Mutating a minibinder against a phage head-tail connector protein

The target is a head-tail connector protein, or possibly one domain of it, from an unclassified member of the Caudoviricetes, the tailed bacteriophages. Its binding site is mostly helical, with hydrophobic side chains lying among polar and charged ones.

Target sequence: MTEPDFITIDQLRHQLNLAPDEGEDSMLALYCSAAEKSVRNHINREIYADGAEIPEEDITGMHICDDLIIGMLMTASSFWQTRELNSVGIEVYKVPQLVDLTIGIYRERVL

Starting sequence of the 94-residue binder: PSLSEVLNALYVLFKVFMQAKNKKEKEELAEMFKEFVKEQGGFDLDELFDEQEEIIDEIFDEAIKEDGEKKELYEEMREIAKEELEEMKELVKQ

The predicted pose of the binder on its target:
């Protein structure tokens, strides 16, 4: 099971107001790890642990901070909340999200 | 986890896969999904990806219904999304 680097399953459970044994660990870990990668991709910078040395060649790298942790937990929470395909209308959540991502790829191919 | 939950996991990882900046990140995301499904057991990867493709079609069908003037653009975006999903599927099944 892939483990997240910066946030924890317990933090996500707390964010979601879940009971200690509510939610499968493997699902929560997946959403945590996915959220960390999503945030890294949005800021387009490598994120390093507190105290870790940023390589000299990495001029845009940054250390983890509370704002990033909050963003990662909010992202993971949103992934958890959309886990039912029919619980929320496709138009409200999935259409804008997928269209926005596809526009990004389309623009890269055109430009 | 239910089929619905596994499909949502695939959808979430697919979104991050489309965001990925390079092939190495795409491979890591595919490996994450592959290991997750392997741990659960009882799920057919071909069926999961077929269901995800249907979800992509539903998404773009709805986009066209709401904004028919951009139909041609949405059809191009649909094809881009399907190409990305096929790439993810190939990496998961390697």
């Amino acid at each position: 099971m892939t483990e997240p680097d910066f946030i924890t399953i317990d933090q996500l459970r707390h964010q979601l107001n879940l009971a200690p044994d509510e939610g499968e660990d493997s699902m929560l870990a997946l959403y945590c790890s996915a959220a960390e990668k999503s945030v890294r991709n949005h800021i387009n910078r490598e994120i390093y642990a507190d105290g870790a040395e940023i390589p000299e060649e990495d001029i845009t790298g940054m250390h983890i901070c509370d704002d990033l942790i909050i963003g990662m937990l909010m992202t993971a929470s949103s992934f958890w909340q959309t886990r039912e395909l029919n619980s929320v209308g496709i138009e409200v959540y999935k259409v804008p999200q997928l269209v926005d991502l596809t526009i990004g790829i389309y623009r890269e191919r055109v430009l | 986890p239910s089929l619905s939950e596994v499909l949502n996991a695939l959808y979430v990882l697919f979104k991050v896969f489309m965001q990925a900046k390079n092939k190495k990140e795409k491979e890591e995301l595919a490996e994450m999904f592959k290991e997750f499904v392997k741990e659960q057991g009882g799920f057919d990867l071909d069926e999961l990806f077929d269901e995800q493709e249907e979800i992509i079609d539903e998404i773009f069908d709805e986009a066209i219904k709401e904004d028919g003037e951009k139909k041609e653009l949405y059809e191009e975006m649909r094809e881009i999304a399907k190409e990305e999903l096929e790439e993810m599927k190939e990496l998961v099944k390697q």

All structures and binding effects here are computed rather than measured.

At the start, binder helix 1 runs across target Tyr31, Phe79 and Leu101, while helix 2 lies beside target Leu30 and Lys37. Helices 3 and 4 cover the target's stretch from Ile90 to Arg109. Mutations are always in the binder, and each round is compared with the parent, the best design so far.

1. With Glu66→Ala, binding is expected to stay about level with the parent. This helix 3 glutamate only grazes target Glu91, and alanine makes no lasting contact, so the position seems to contribute little. The starting design remains the parent.

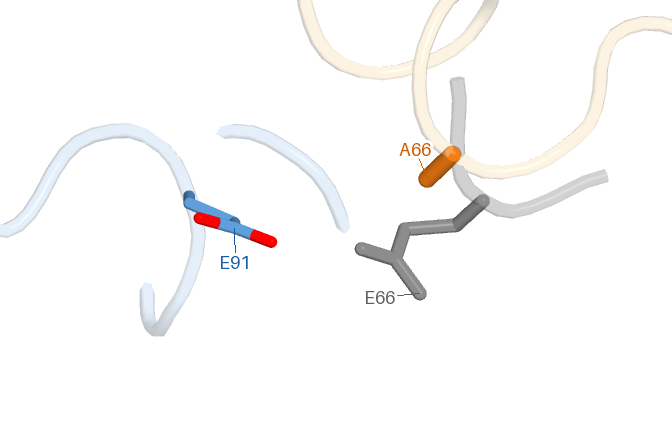
Glu66→Ala beside target Glu91, with the old side chain in gray, the new one in orange and the target in blue. Only one of the repeated predictions is pictured each time, with dashes for its possible hydrogen bonds; a bond that most other predictions lack is treated as absent in the text.

2. The predicted outcome of Glu62→Ile + Met77→Leu is a gain in binding. On helix 3, isoleucine keeps the contacts with target Glu91 and Val95 while removing a negative charge close to Glu91. On helix 4, leucine still meets target Thr102 and Ile103 but trades Val99 for Tyr106. Relief of repulsion and a better hydrophobic fit are both plausible, though neither mutation is tested alone. Both are carried forward.

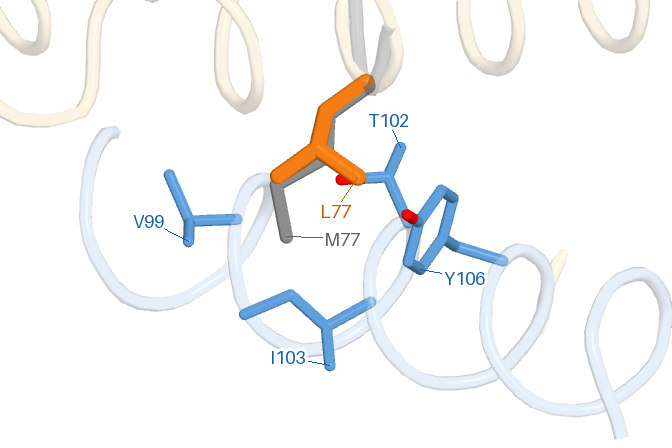
Met77→Leu with target Val99, Thr102, Ile103 and Tyr106.

3. The Glu39→Lys variant's modelled binding parallels the parent's. On helix 2, glutamate rests against target Met1 and hydrogen-bonds to its backbone, whereas lysine finds no stable partner. This contact with the target's chain end appears dispensable. The parent is unchanged.

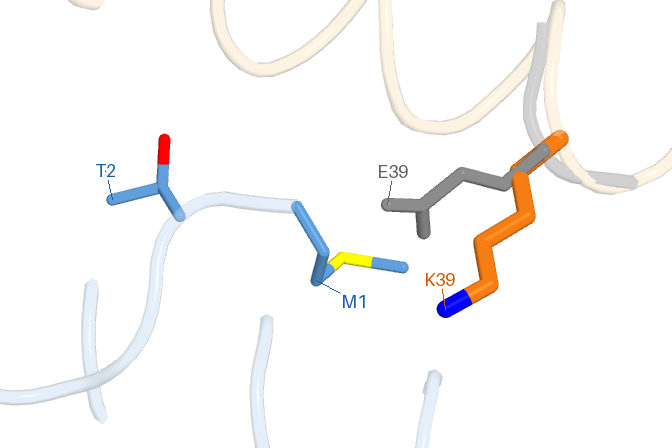
Glu39→Lys with target Met1 and Thr2.

4. Here's what Gln19→Glu + Glu27→Lys does to this binder: it raises predicted affinity. On helix 1, Glu19 keeps the hydrogen bond to target Ser38 and the contact with Leu101, and also reaches His42. A carboxylate may suit this serine and histidine, both possible hydrogen-bond donors. Binder position 27, on helix 2, has no lasting target contact in either form. Both mutations join the parent.

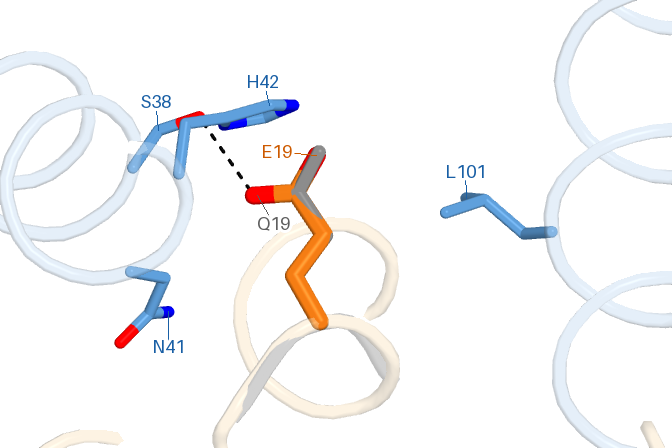
Gln19→Glu with target Ser38, Asn41, His42 and Leu101.

5. The sequence containing Leu13→Thr is predicted to bind more loosely. The helix 1 leucine sits against target Leu30, which the shorter, more polar threonine hardly reaches. Lost hydrophobic contact is the likely cost, and leucine stays.

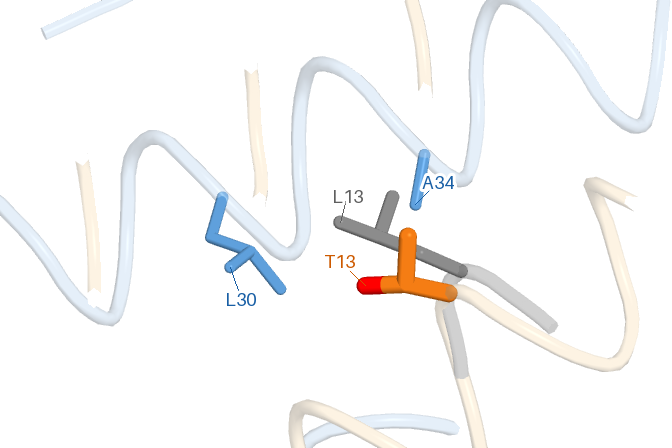
Leu13→Thr with target Leu30 and Ala34.

6. With the reversal Glu19→Gln, binding is expected to decrease. Glutamine still hydrogen-bonds to target Ser38 and touches Leu101, but it meets Asn41 in place of His42. Because binder Lys27 remains, this comparison isolates a benefit of Glu19, perhaps from its charge near the histidine. Glutamate is retained.

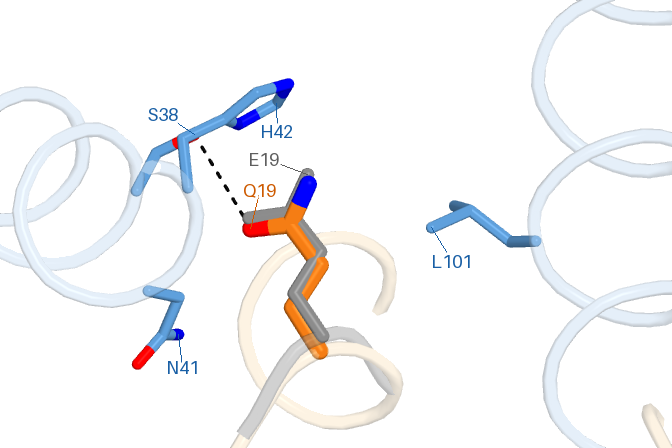
Glu19→Gln with target Ser38, Asn41, His42 and Leu101.

7. The computed outcome of Glu25→Asp + Asp44→Ser is no real change in binding. On helix 2, the shorter aspartate preserves the salt bridge to target Arg40 and no longer sits close to the negative Glu46. Binder position 44, in a loop, holds no target contact before or after. Easing a like-charge approach does not always pay, and neither mutation is kept.

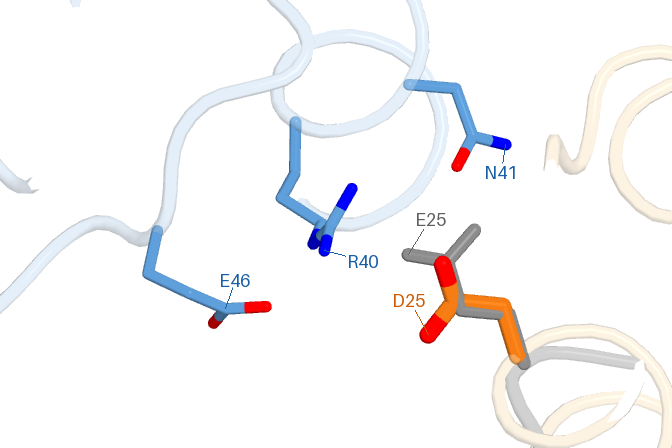
Glu25→Asp with target Arg40, Asn41 and Glu46.

8. The Leu73→Tyr variant's predicted binding roughly matches the parent's. Either side chain leans from helix 4 onto target Tyr106, so the aromatic ring seems to offer no advantage. Leucine stays.

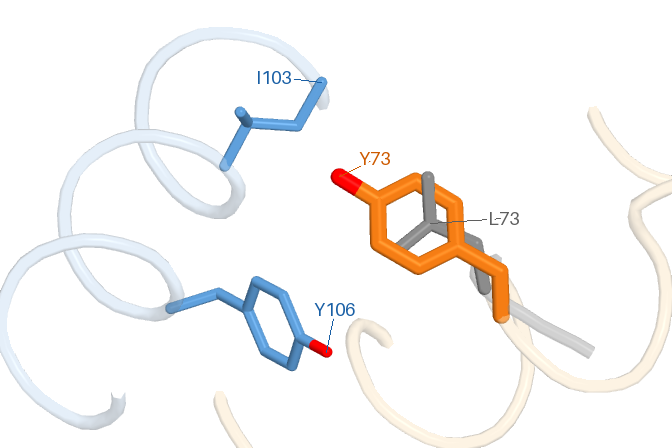
Leu73→Tyr with target Ile103 and Tyr106.

9. Here's what Phe36→Met + Ala81→Asn does: it sharply lowers predicted affinity. The helix 2 phenylalanine spans target Ser26, Met27 and Leu30, while methionine holds only Leu30. On helix 4, Ala81 skims target Leu98 and Thr102, and asparagine skims Leu101. The binder also shifts on the target. Losing the broad ring could be responsible, as could placing a polar, poor helix former at position 81. Both mutations are dropped.

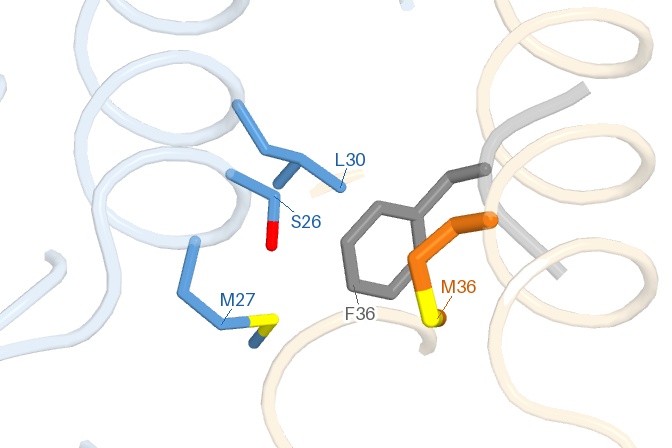
Phe36→Met with target Ser26, Met27 and Leu30.

10. The predicted outcome of Glu19→Phe is a loss of binding. The ring contacts target Asn41, His42 and Leu101 but cannot keep the hydrogen bond to Ser38. Glutamine has that bond without the histidine contact, and phenylalanine has the reverse, so glutamate may do better by supplying both. The parent stands.

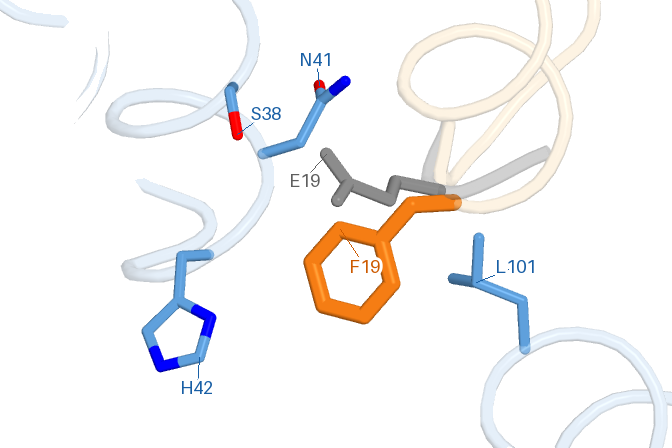
Glu19→Phe with target Ser38, Asn41, His42 and Leu101.

11. The Asn8→His variant outperforms the parent in modelled binding. The helix 1 asparagine hydrogen-bonds to target Tyr31 and touches Arg83. Histidine keeps these interactions, lies against Tyr31 and Leu85, and adds a hydrogen bond to the backbone of target Thr82. A polar ring probably fills this space better. His8 is carried forward.

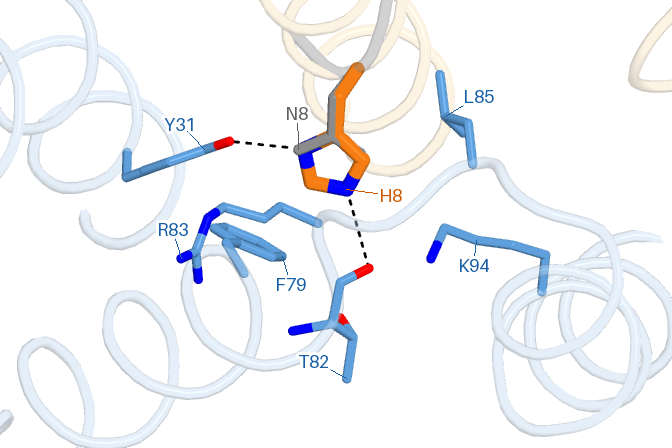
Asn8→His with target Tyr31, Thr82, Arg83 and Leu85.

12. The sequence containing His8→Asn + Lys15→Met is predicted to bind far more loosely. Asparagine gives up the contacts just gained. Further along helix 1, methionine still touches target Gln97 and Leu101 but lacks lysine's hydrogen bond to Gln97. The size of the drop suggests a cost beyond the reversal at position 8, although Lys15→Met is not tested separately. Neither is kept.

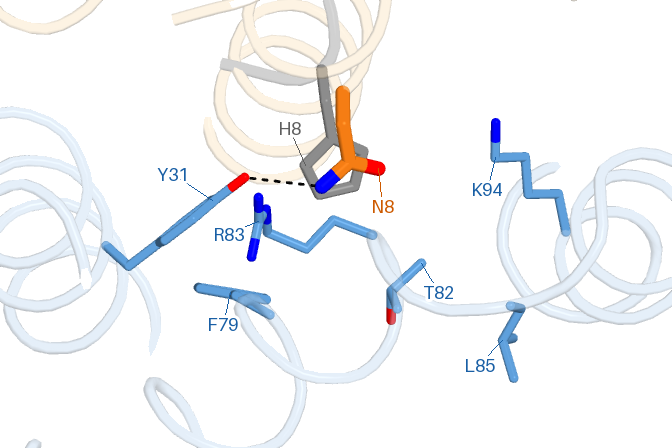
His8→Asn with target Tyr31, Thr82, Arg83 and Leu85.

13. With Ala9→Leu + Leu73→Met, binding is expected to decrease. On helix 1, Leu9 adds target Met27 and Tyr31 to alanine's contact with Leu30, but binder His8 loses its hydrogen bond to Tyr31. On helix 4, Met73 lets go of target Tyr106. Either crowding beside position 8 or the lost helix 4 contact could explain the decline. The parent is unchanged.

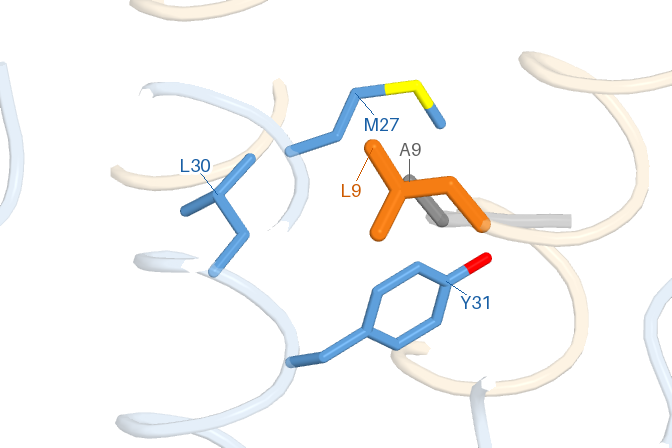
Ala9→Leu with target Met27, Leu30 and Tyr31.

14. The computed outcome of Leu7→Ser + Ile59→Trp is a loss of binding. Serine removes a faint helix 1 contact with target Leu85. On helix 3, tryptophan keeps target Val95 and Leu98 but exchanges Lys94 for Glu91, and binder Tyr11 loses its hydrogen bond to target Gln97. The bulky ring may disturb its neighbors, or serine may weaken helix 1. Both are discarded.

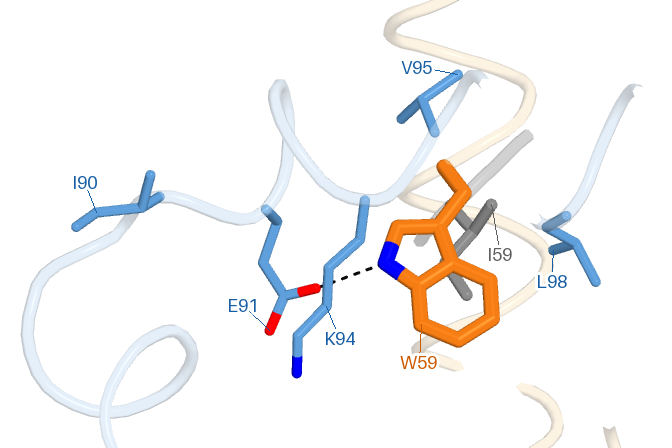
Ile59→Trp with target Glu91, Lys94, Val95 and Leu98.

15. The Pro1→His + Glu58→Leu variant underperforms the parent in predicted binding. At the binder's N-terminus, histidine keeps the contacts with target Glu24 and Met27 and adds a hydrogen bond to Glu24. On helix 3, leucine meets target Ile90 as glutamate does. These local contacts do not explain the loss, though binder His8 again loses its bond to target Tyr31. Neither mutation is adopted.

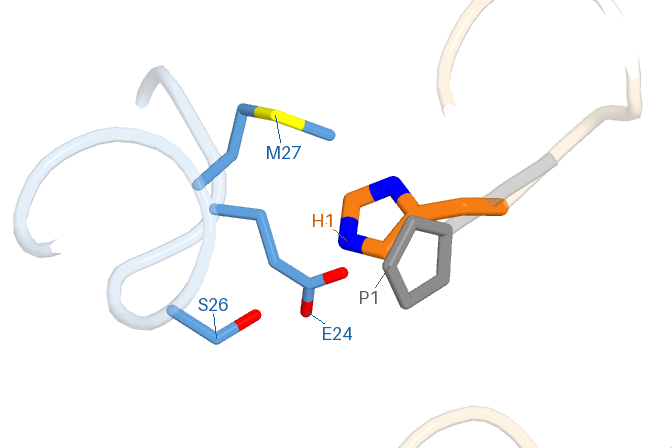
Pro1→His with target Glu24, Ser26 and Met27.

16. Here's what His8→Tyr + Glu35→His does: it raises predicted affinity. Tyrosine gives up the hydrogen bond to target Tyr31 but nestles among Tyr31, Phe79, Thr82, Arg83, Leu85 and Lys94, hydrogen-bonding to the backbones of Phe79 and Thr82. On helix 2, His35 just brushes target Met1 and Thr2, where glutamate has no lasting contact. Tyr8 looks the likelier contributor, but the pair is not separated. Both are carried forward.

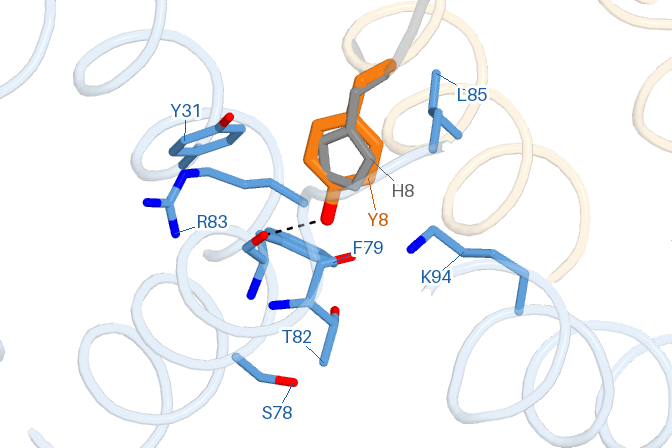
His8→Tyr with target Tyr31, Phe79, Thr82, Arg83, Leu85 and Lys94.

17. The sequence containing Tyr11→Arg + Glu19→Asp is predicted to bind far more loosely. On helix 1, Tyr11 lies against target Lys94 and hydrogen-bonds to Gln97, while arginine touches Asn86 instead. Asp19 loses target Ser38, His42 and Leu101 and sits near the negative Glu108. Aspartate may be too short despite sharing glutamate's charge, but either mutation could drive the drop. The parent stands.

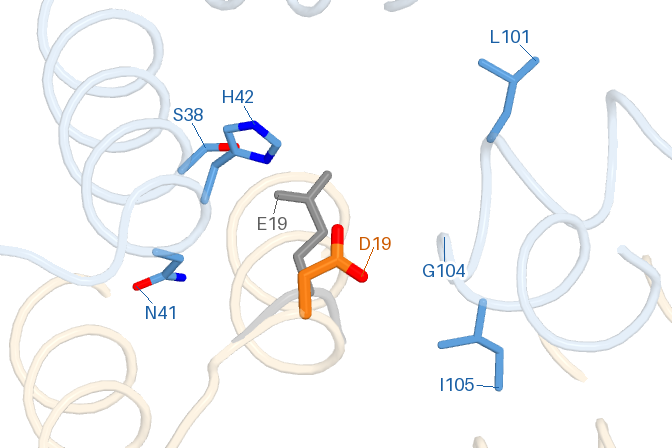
Glu19→Asp with target Ser38, Asn41, His42 and Leu101.

18. With Ala20→Leu, binding is expected to decrease steeply. In the loop after helix 1, alanine only skirts target Asn41, while leucine makes fuller contact. Farther away, binder Tyr8 rearranges, gaining some interactions but losing its packing against target Phe79 and its bond to the Thr82 backbone. The added bulk may change how helix 1 sits. Alanine stays.

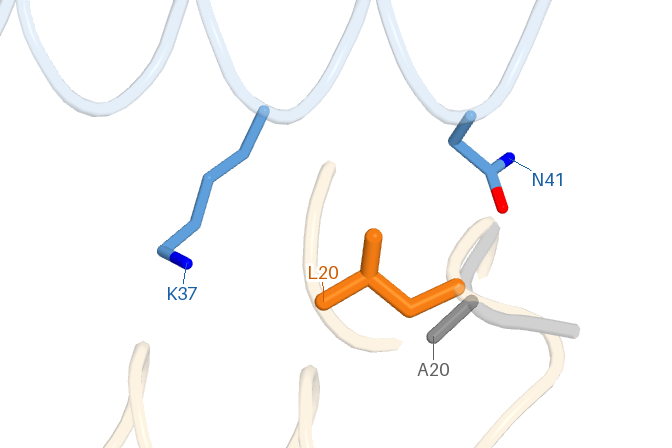
Ala20→Leu with target Lys37 and Asn41.

The best design is the one from round 16, with predicted binding far better than at the start. It carries Asn8→Tyr + Gln19→Glu + Glu27→Lys + Glu35→His + Glu62→Ile + Met77→Leu.

Final sequence: PSLSEVLYALYVLFKVFMEAKNKKEKKELAEMFKHFVKEQGGFDLDELFDEQEEIIDEIFDIAIKEDGEKKELYEELREIAKEELEEMKELVKQ

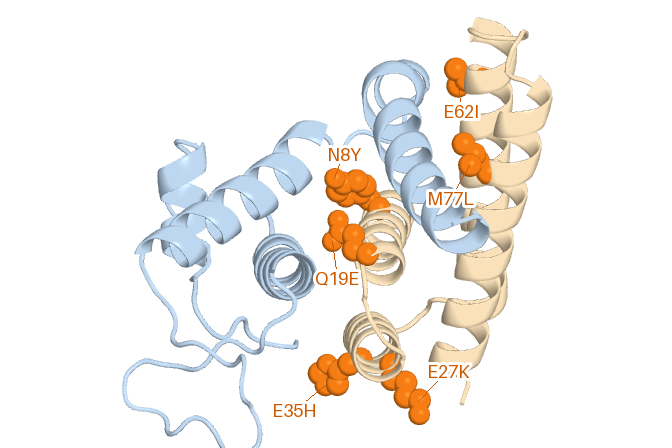
The final complex, with the target in pale blue, the binder in pale orange and side chains that differ from the start as orange spheres.

Against this target, the predictions favor a closely fitted helix 1. Binder position 8 does best with a hydrogen-bonding ring near target Tyr31 and Thr82: histidine helps alone, and tyrosine appears in the best design. Position 19 favors glutamate, which reaches target Ser38 and His42, and position 13 favors leucine over threonine against target Leu30.

Paired mutations give less certain support for keeping binder Tyr11 and Lys15 as hydrogen-bond partners of target Gln97, and binder Phe36 as a broad ring over target Met27 and Leu30. They also point to medium-sized hydrophobic side chains, binder Ile59, Ile62 and Leu77, along the target's surface from Glu91 to Tyr106. Binder positions 25, 39, 44 and 66 tolerate the mutations tried, and position 73 accepts leucine or tyrosine.

The predictions argue against bulk at binder position 20, and possibly at 9 and 59, and against side chains that give up the hydrogen bonds to target Ser38 and Gln97.